Q: The target is a bacterial TfoX/Sxy family protein.

Target sequence: MAYDETLVVRVRQTLSEMGGADEISMMGGLCFMRGGNMACGVSGERLMVRLGNEAAAKAAKAEDVALLQIGGGRIARAFVTVDPASIADPSSLAAWVSRGVNFADRLPPKNR

Starting minibinder: HNYTEKDFPLTEEDLKNGPPIIIAAIDEMESEEEMRVFLKVLKKKDIELYKFAKDYLKKHYGLQ

Folding the sequences together gives this model.
Amino acid sequence: MAYDETLVVRVRQTLSEMGGADEISMMGGLCFMRGGNMACGVSGERLMVRLGNEAAAKAAKAEDVALLQIGGGRIARAFVTVDPASIADPSSLAAWVSRGVNFADRLPPKNR
Amino acid sequence: HNYTEKDFPLTEEDLKNGPPIIIAAIDEMESEEEMRVFLKVLKKKDIELYKFAKDYLKKHYGLQ
């Protein structure tokens, strides 16, 4: 049990309204992929969203949003994590998911 | 810069969080040298994440 399956179902359902996503699941987390690029993911109880450097830095000014940290304090500058309380509301979740999808869709597609 | 294992201090929590963390880390890297060191670190810590990362690097970055 490594990630919130209820949150995953909510994200999957949201994505179904936006053309869907490929999923990569492994013991610790699940990635939602658009054209081979990660749009968002679920790890533990947290939603991770790919916004790009500029949008991520702006979003992280809010108390409920942080730049993604990877061990030892490294920062993934294009990604944020969003507090679970801030995505309890369905329209808030959909807004975050849409931002990740929009960013990923602007990236060059990647095939297998 | 000569990358070493100390440049990738992956925690047990990072490993448990899985592919989202691995993809985010890789997509932030600037060189093949950095990516190869990252693979060496992963191979020592978690063989399943290593296999995932290796496949991801091959497909998305052309790393051999």

All structures and binding outcomes here are computed predictions, with no experiment behind them.

How does the binder swap K59L affect binding?

A: Predicted binding is about the same. In helix 4, K59 rests against the target's R112, which leucine only grazes. That contact seems to contribute little, and the starting design remains the parent.

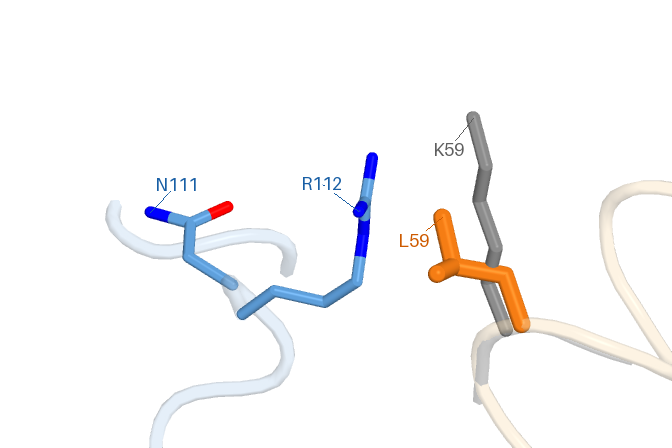
K59L near target N111 and R112, with the old side chain gray, the new one orange and target residues blue. Throughout, dashed lines are the polar contacts of just the one model drawn; the text follows the consensus of the predictions, so the two can differ.

Q: Does P20V hurt binding?

A: No, modelled binding is essentially unchanged. This helix 2 proline sits against target G29, C31 and M48. Valine keeps C31 and M48 and trades G29 for S43 and L68, while the binder's N17 loses its backbone hydrogen bond to G29. Gains and losses may cancel, and the parent stays.

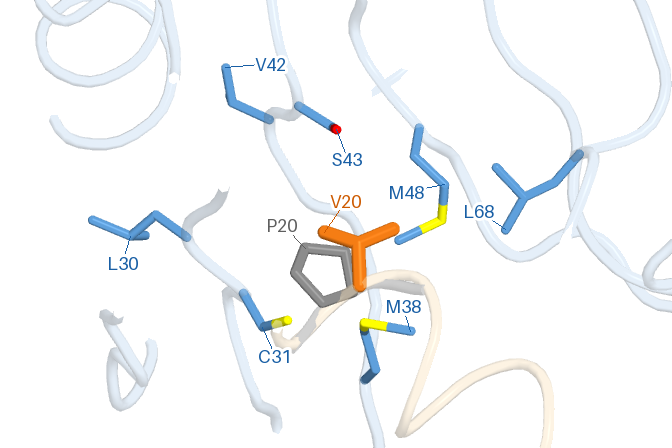
P20V among target C31, S43, M48 and L68.

Q: Should I prioritize H60F?

A: There is no particular reason to, since expected binding holds level. Either ring at this helix 4 position lies against target G36 and K110, so phenylalanine seems to add nothing. It is not kept.

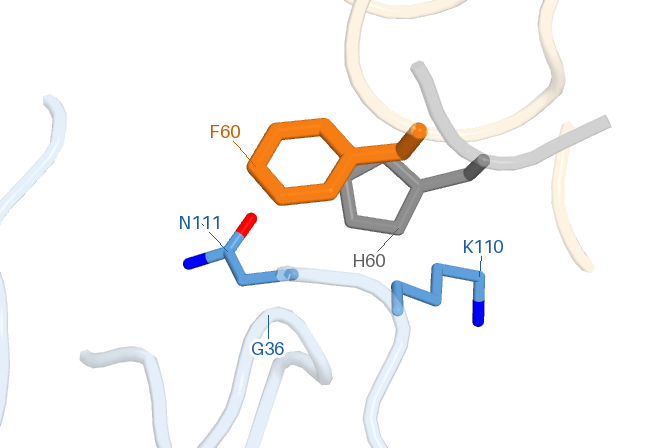
H60F beside target G36, K110 and N111.

Q: Will the target be bound less tightly after D27A?

A: Yes, less tightly in the prediction, so the parent keeps D27. This helix 2 aspartate packs against the target's R50 and forms a salt bridge with it. Alanine, short and uncharged, touches target F79 instead, which apparently cannot make up for losing R50.

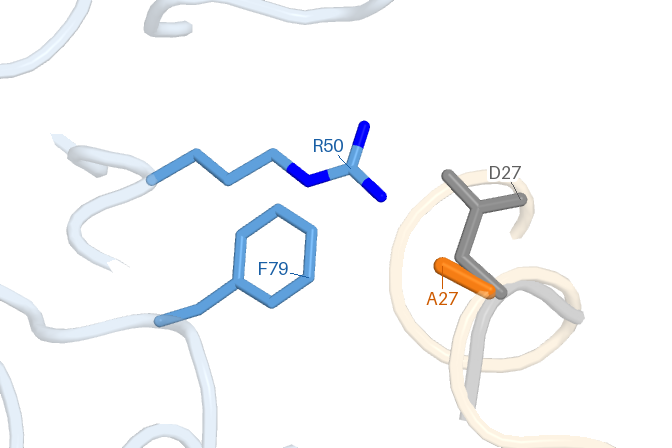
D27A with target R50 and F79.

Q: What is the effect of L10V?

A: It is unfavourable: predicted binding suffers, and the swap is dropped. The loop leucine only brushes target I70, and the shorter valine makes no steady contact. The binder's E28 and E30 even gain salt bridges to target R77, so the contacts do not explain the decline.

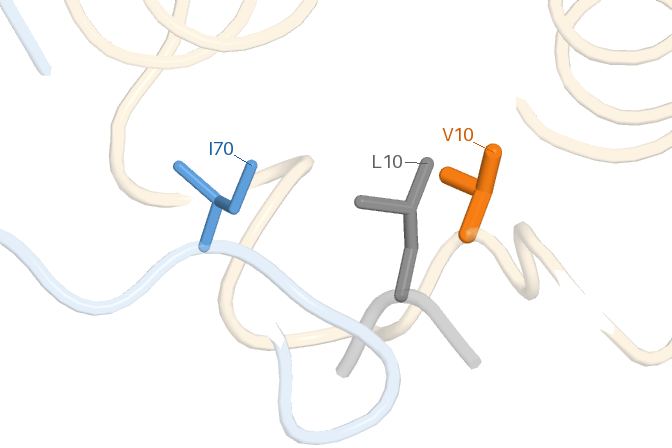
L10V near target I70.

Q: Do K16N, P20S and K59E together hurt binding?

A: Yes, they are predicted to hurt, and none is kept. Binder positions 16 and 59 retain their contacts. Serine 20 keeps target M48 and adds M38 but leaves G29 and C31, and the binder's I23 also loses C31. A polar hydroxyl may suit this greasy patch poorly, though no swap is isolated here.

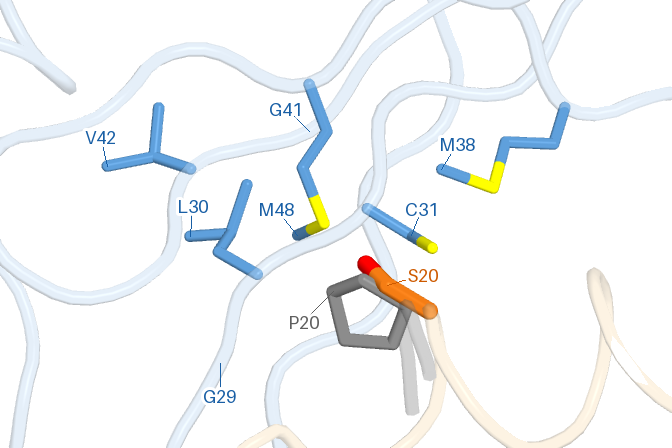
P20S among target G29, C31, M38 and M48.

Q: Should I prioritize a design with D14L, P20L and I21Y?

A: No, pass it over; computed binding falls. Leucine 14 cannot make the aspartate's hydrogen bond to the target's G71 backbone. L20 reaches more of the target, including M38 and V42, and Y21 still meets target L68 and I70. However, the binder's N17 loses its bond to target G29, and its I23 loses target M33. Crowding is possible, but the cause cannot be assigned to one swap.

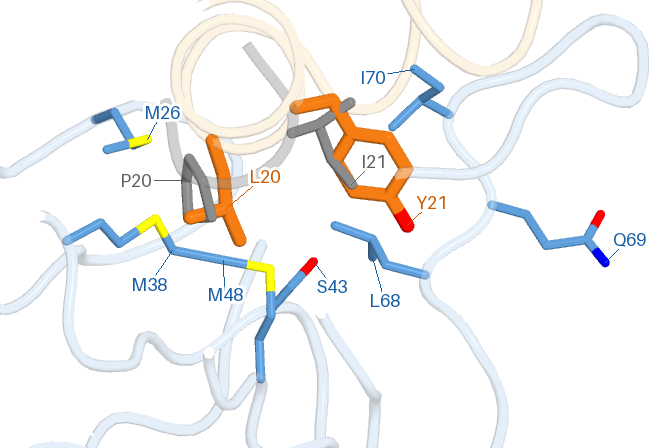
P20L and I21Y with target M38, S43, M48, L68 and I70.

Q: Will K59G loosen the hold on the target?

A: No, the modelled hold is about equally tight. Glycine gives up target R112 and barely reaches N111, again suggesting that this side chain is dispensable. The parent is unchanged.

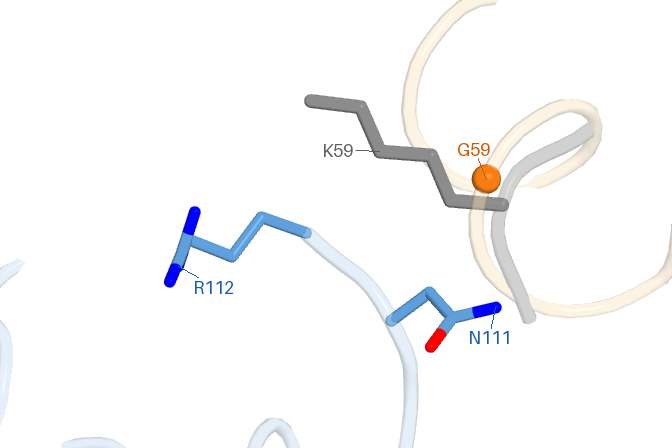
K59G near target N111 and R112.

Q: How would you characterise E28Y?

A: As unfavourable: predicted binding weakens, so E28 stays. From helix 2, the glutamate lies against target A76 and hydrogen-bonds to the backbone of R77 and A78. The tyrosine cannot be placed with confidence, so blaming the loss of those bonds is only an inference.

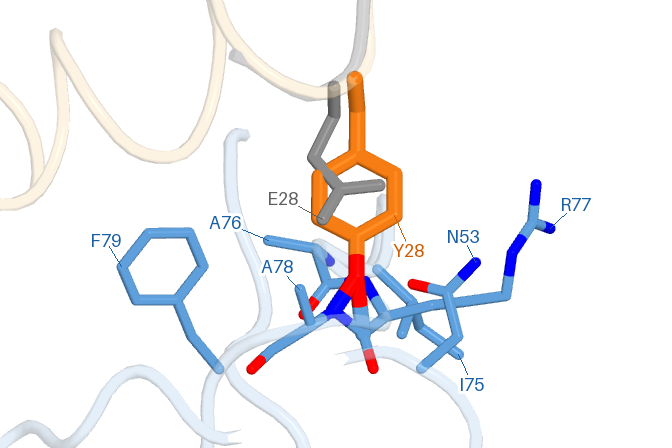
E28Y near target A76, R77 and A78.

Q: Does H60Q harm binding?

A: No, expected binding hardly moves. Glutamine keeps target K110 and lets go of G36, suggesting that the G36 contact matters little. The parent retains histidine.

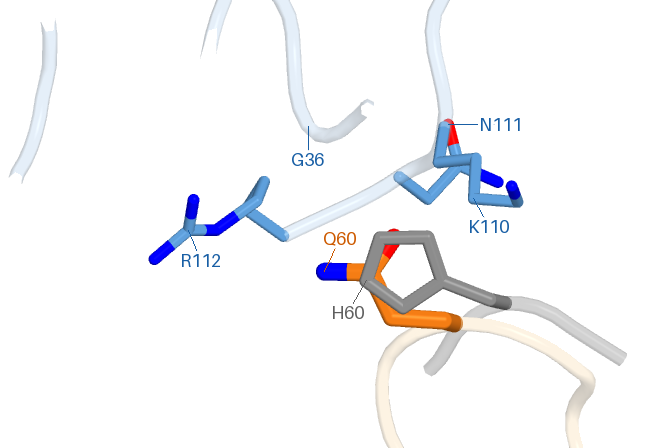
H60Q beside target G36 and K110.

Q: Is F8Q worth prioritizing?

A: No, predicted binding drops, and F8 stays. This loop phenylalanine lies against target R74, and aromatic rings generally pair well with arginine's flat, charged end. Glutamine touches target G72 instead, while the binder's D14 loses its hydrogen bond to target G71. Either loss could contribute.

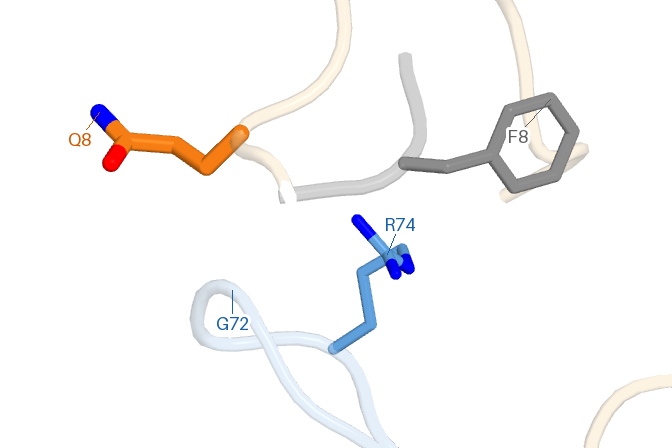
F8Q near target G72 and R74, with the old binder laid onto the new pose.

Q: Will the target be held less tightly with D7L, P9I and D27Y?

A: No, about equally tightly by prediction, so the parent stands. Loop positions 7 and 9 only skim the target before and after. Y27 gives up the salt bridge but still presses against target R50, adds F79 and hydrogen-bonds to the M38 backbone. This may compensate where alanine cannot, although the accompanying swaps blur the comparison.

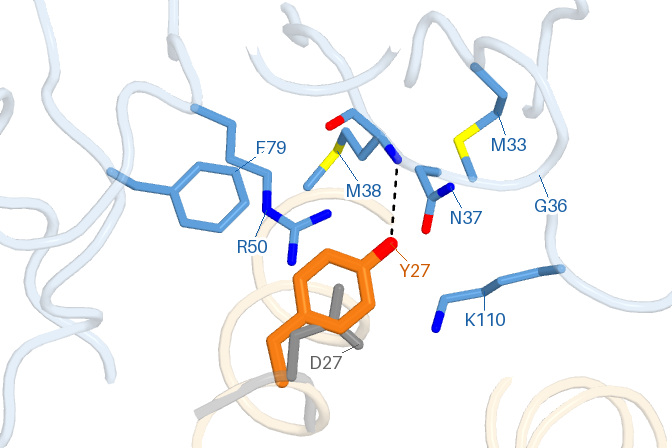
D27Y among target M38, R50 and F79.

Q: What does H60N do to binding?

A: It is neutral in the prediction and is not adopted. Like glutamine, asparagine keeps target K110 without G36, so a ring appears optional here.

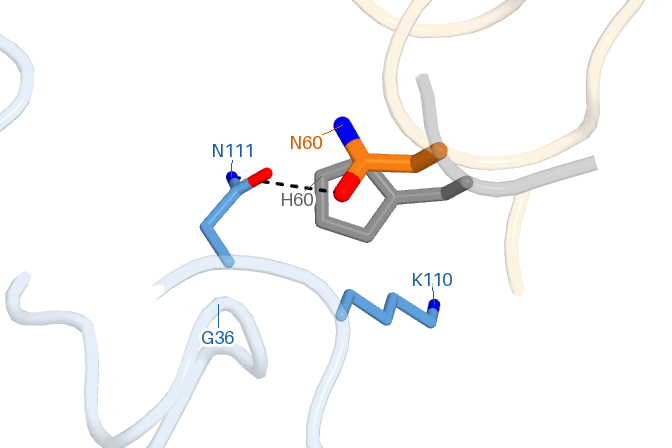
H60N beside target G36, K110 and N111.

Q: Does combining P19A, I21L and H60Y hurt?

A: No, it helps predicted binding, and this design becomes the parent. In helix 2, P19 simply rests on target M26. Alanine adds S25 and a backbone hydrogen bond with M26, plausibly because it has the amide hydrogen that proline lacks. L21 keeps target I70 but loses L68, and Y60 keeps target K110 but loses G36. Elsewhere, the binder's L49 gains target M27 and its D14 loses the bond to G71. The new backbone bond is an appealing explanation, but the swaps are not separated.

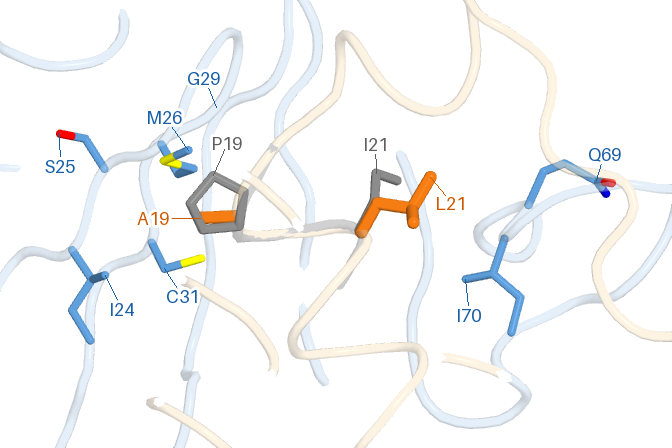
P19A and I21L with target S25, M26 and I70.

Q: Should I prioritize Y56F on this parent?

A: Yes, computed binding rises, and the swap is carried forward. The helix 4 tyrosine barely meets target K110, whereas phenylalanine settles against I24 and M33. Removing the hydroxyl probably lets the ring join this nonpolar patch. The gain comes despite lost hydrogen bonds to target S43 and A78.

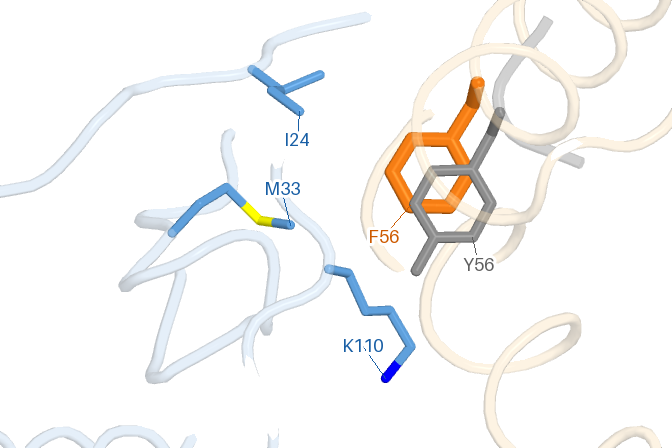
Y56F with target I24, M33 and K110.

Q: Will the target be bound less tightly after N17M?

A: No, more tightly in the model, making this the parent. In helix 1, methionine keeps the backbone hydrogen bond with target G29, adds another with G28 and reaches L68. The binder's I23 also regains target M33. A flexible, nonpolar side chain seems to suit L68 while allowing the backbones to pair.

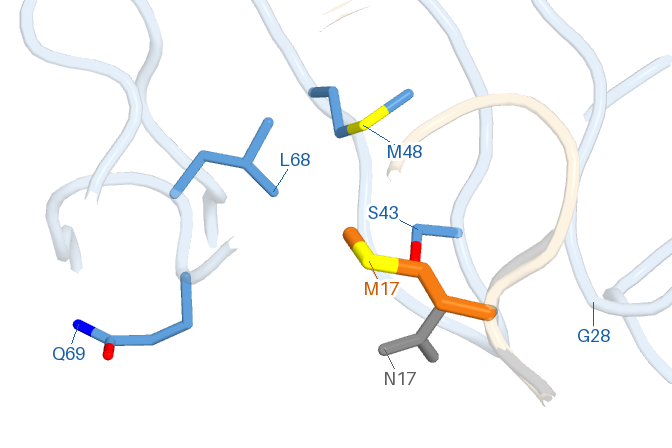
N17M near target G28, S43 and L68.

Q: What is the combined effect of K16M, A19G and E28A?

A: It is strongly unfavourable: predicted binding is far worse, and the parent stays. The binder's M16 loses the backbone bond with target G28. G19 keeps its bond with target M26 but, lacking a methyl group, no longer packs against S25 or M26. A28 loses target A76 and all contact with R77, including the hydrogen bond and salt bridge. That fits the E28Y result, though all three swaps may contribute.

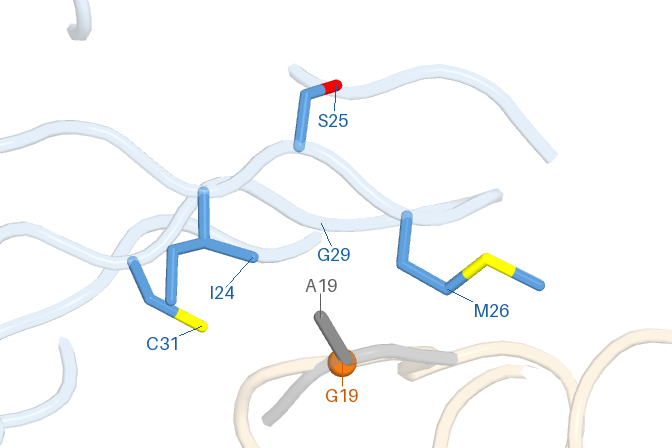
A19G beside target S25 and M26.

Q: Which design is best overall?

A: The one carrying N17M, P19A, I21L, Y56F and H60Y. It is predicted to bind far better than the start, with a confidently modelled interface.

Final sequence: HNYTEKDFPLTEEDLKMGAPLIIAAIDEMESEEEMRVFLKVLKKKDIELYKFAKDFLKKYYGLQ

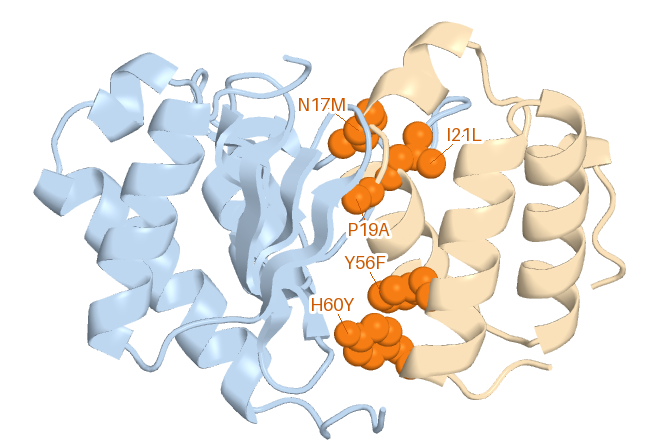
The final complex, with the target pale blue, the binder pale orange and side chains that differ from the start as orange spheres.

Q: What does this target want from a binder?

A: The predictions favor nonpolar packing across its strands, together with backbone pairing. The binder's P20, I23 and A24 cover target C31, M33, M38, M48 and F79, while its L49, F52 and F56 cover target I24, M26 and M33. Binder L21 and A25 meet target I70. Backbone bonds run from binder positions 16, 17 and 19 to target M26, G28 and G29. Methionine at 17 and phenylalanine at 56 each help as single swaps, whereas alanine at 19 is supported only in combination.

Around that core, the predictions favor glutamate at 28 for target R77, phenylalanine at 8 for target R74, and a side chain at 27 that reaches target R50, either aspartate or possibly tyrosine. Binder positions 59 and 60 tolerate variety. The predictions argue against D27A, E28Y, F8Q and L10V and, less certainly, against serine or leucine at 20, where compact, nonpolar proline and valine both fit.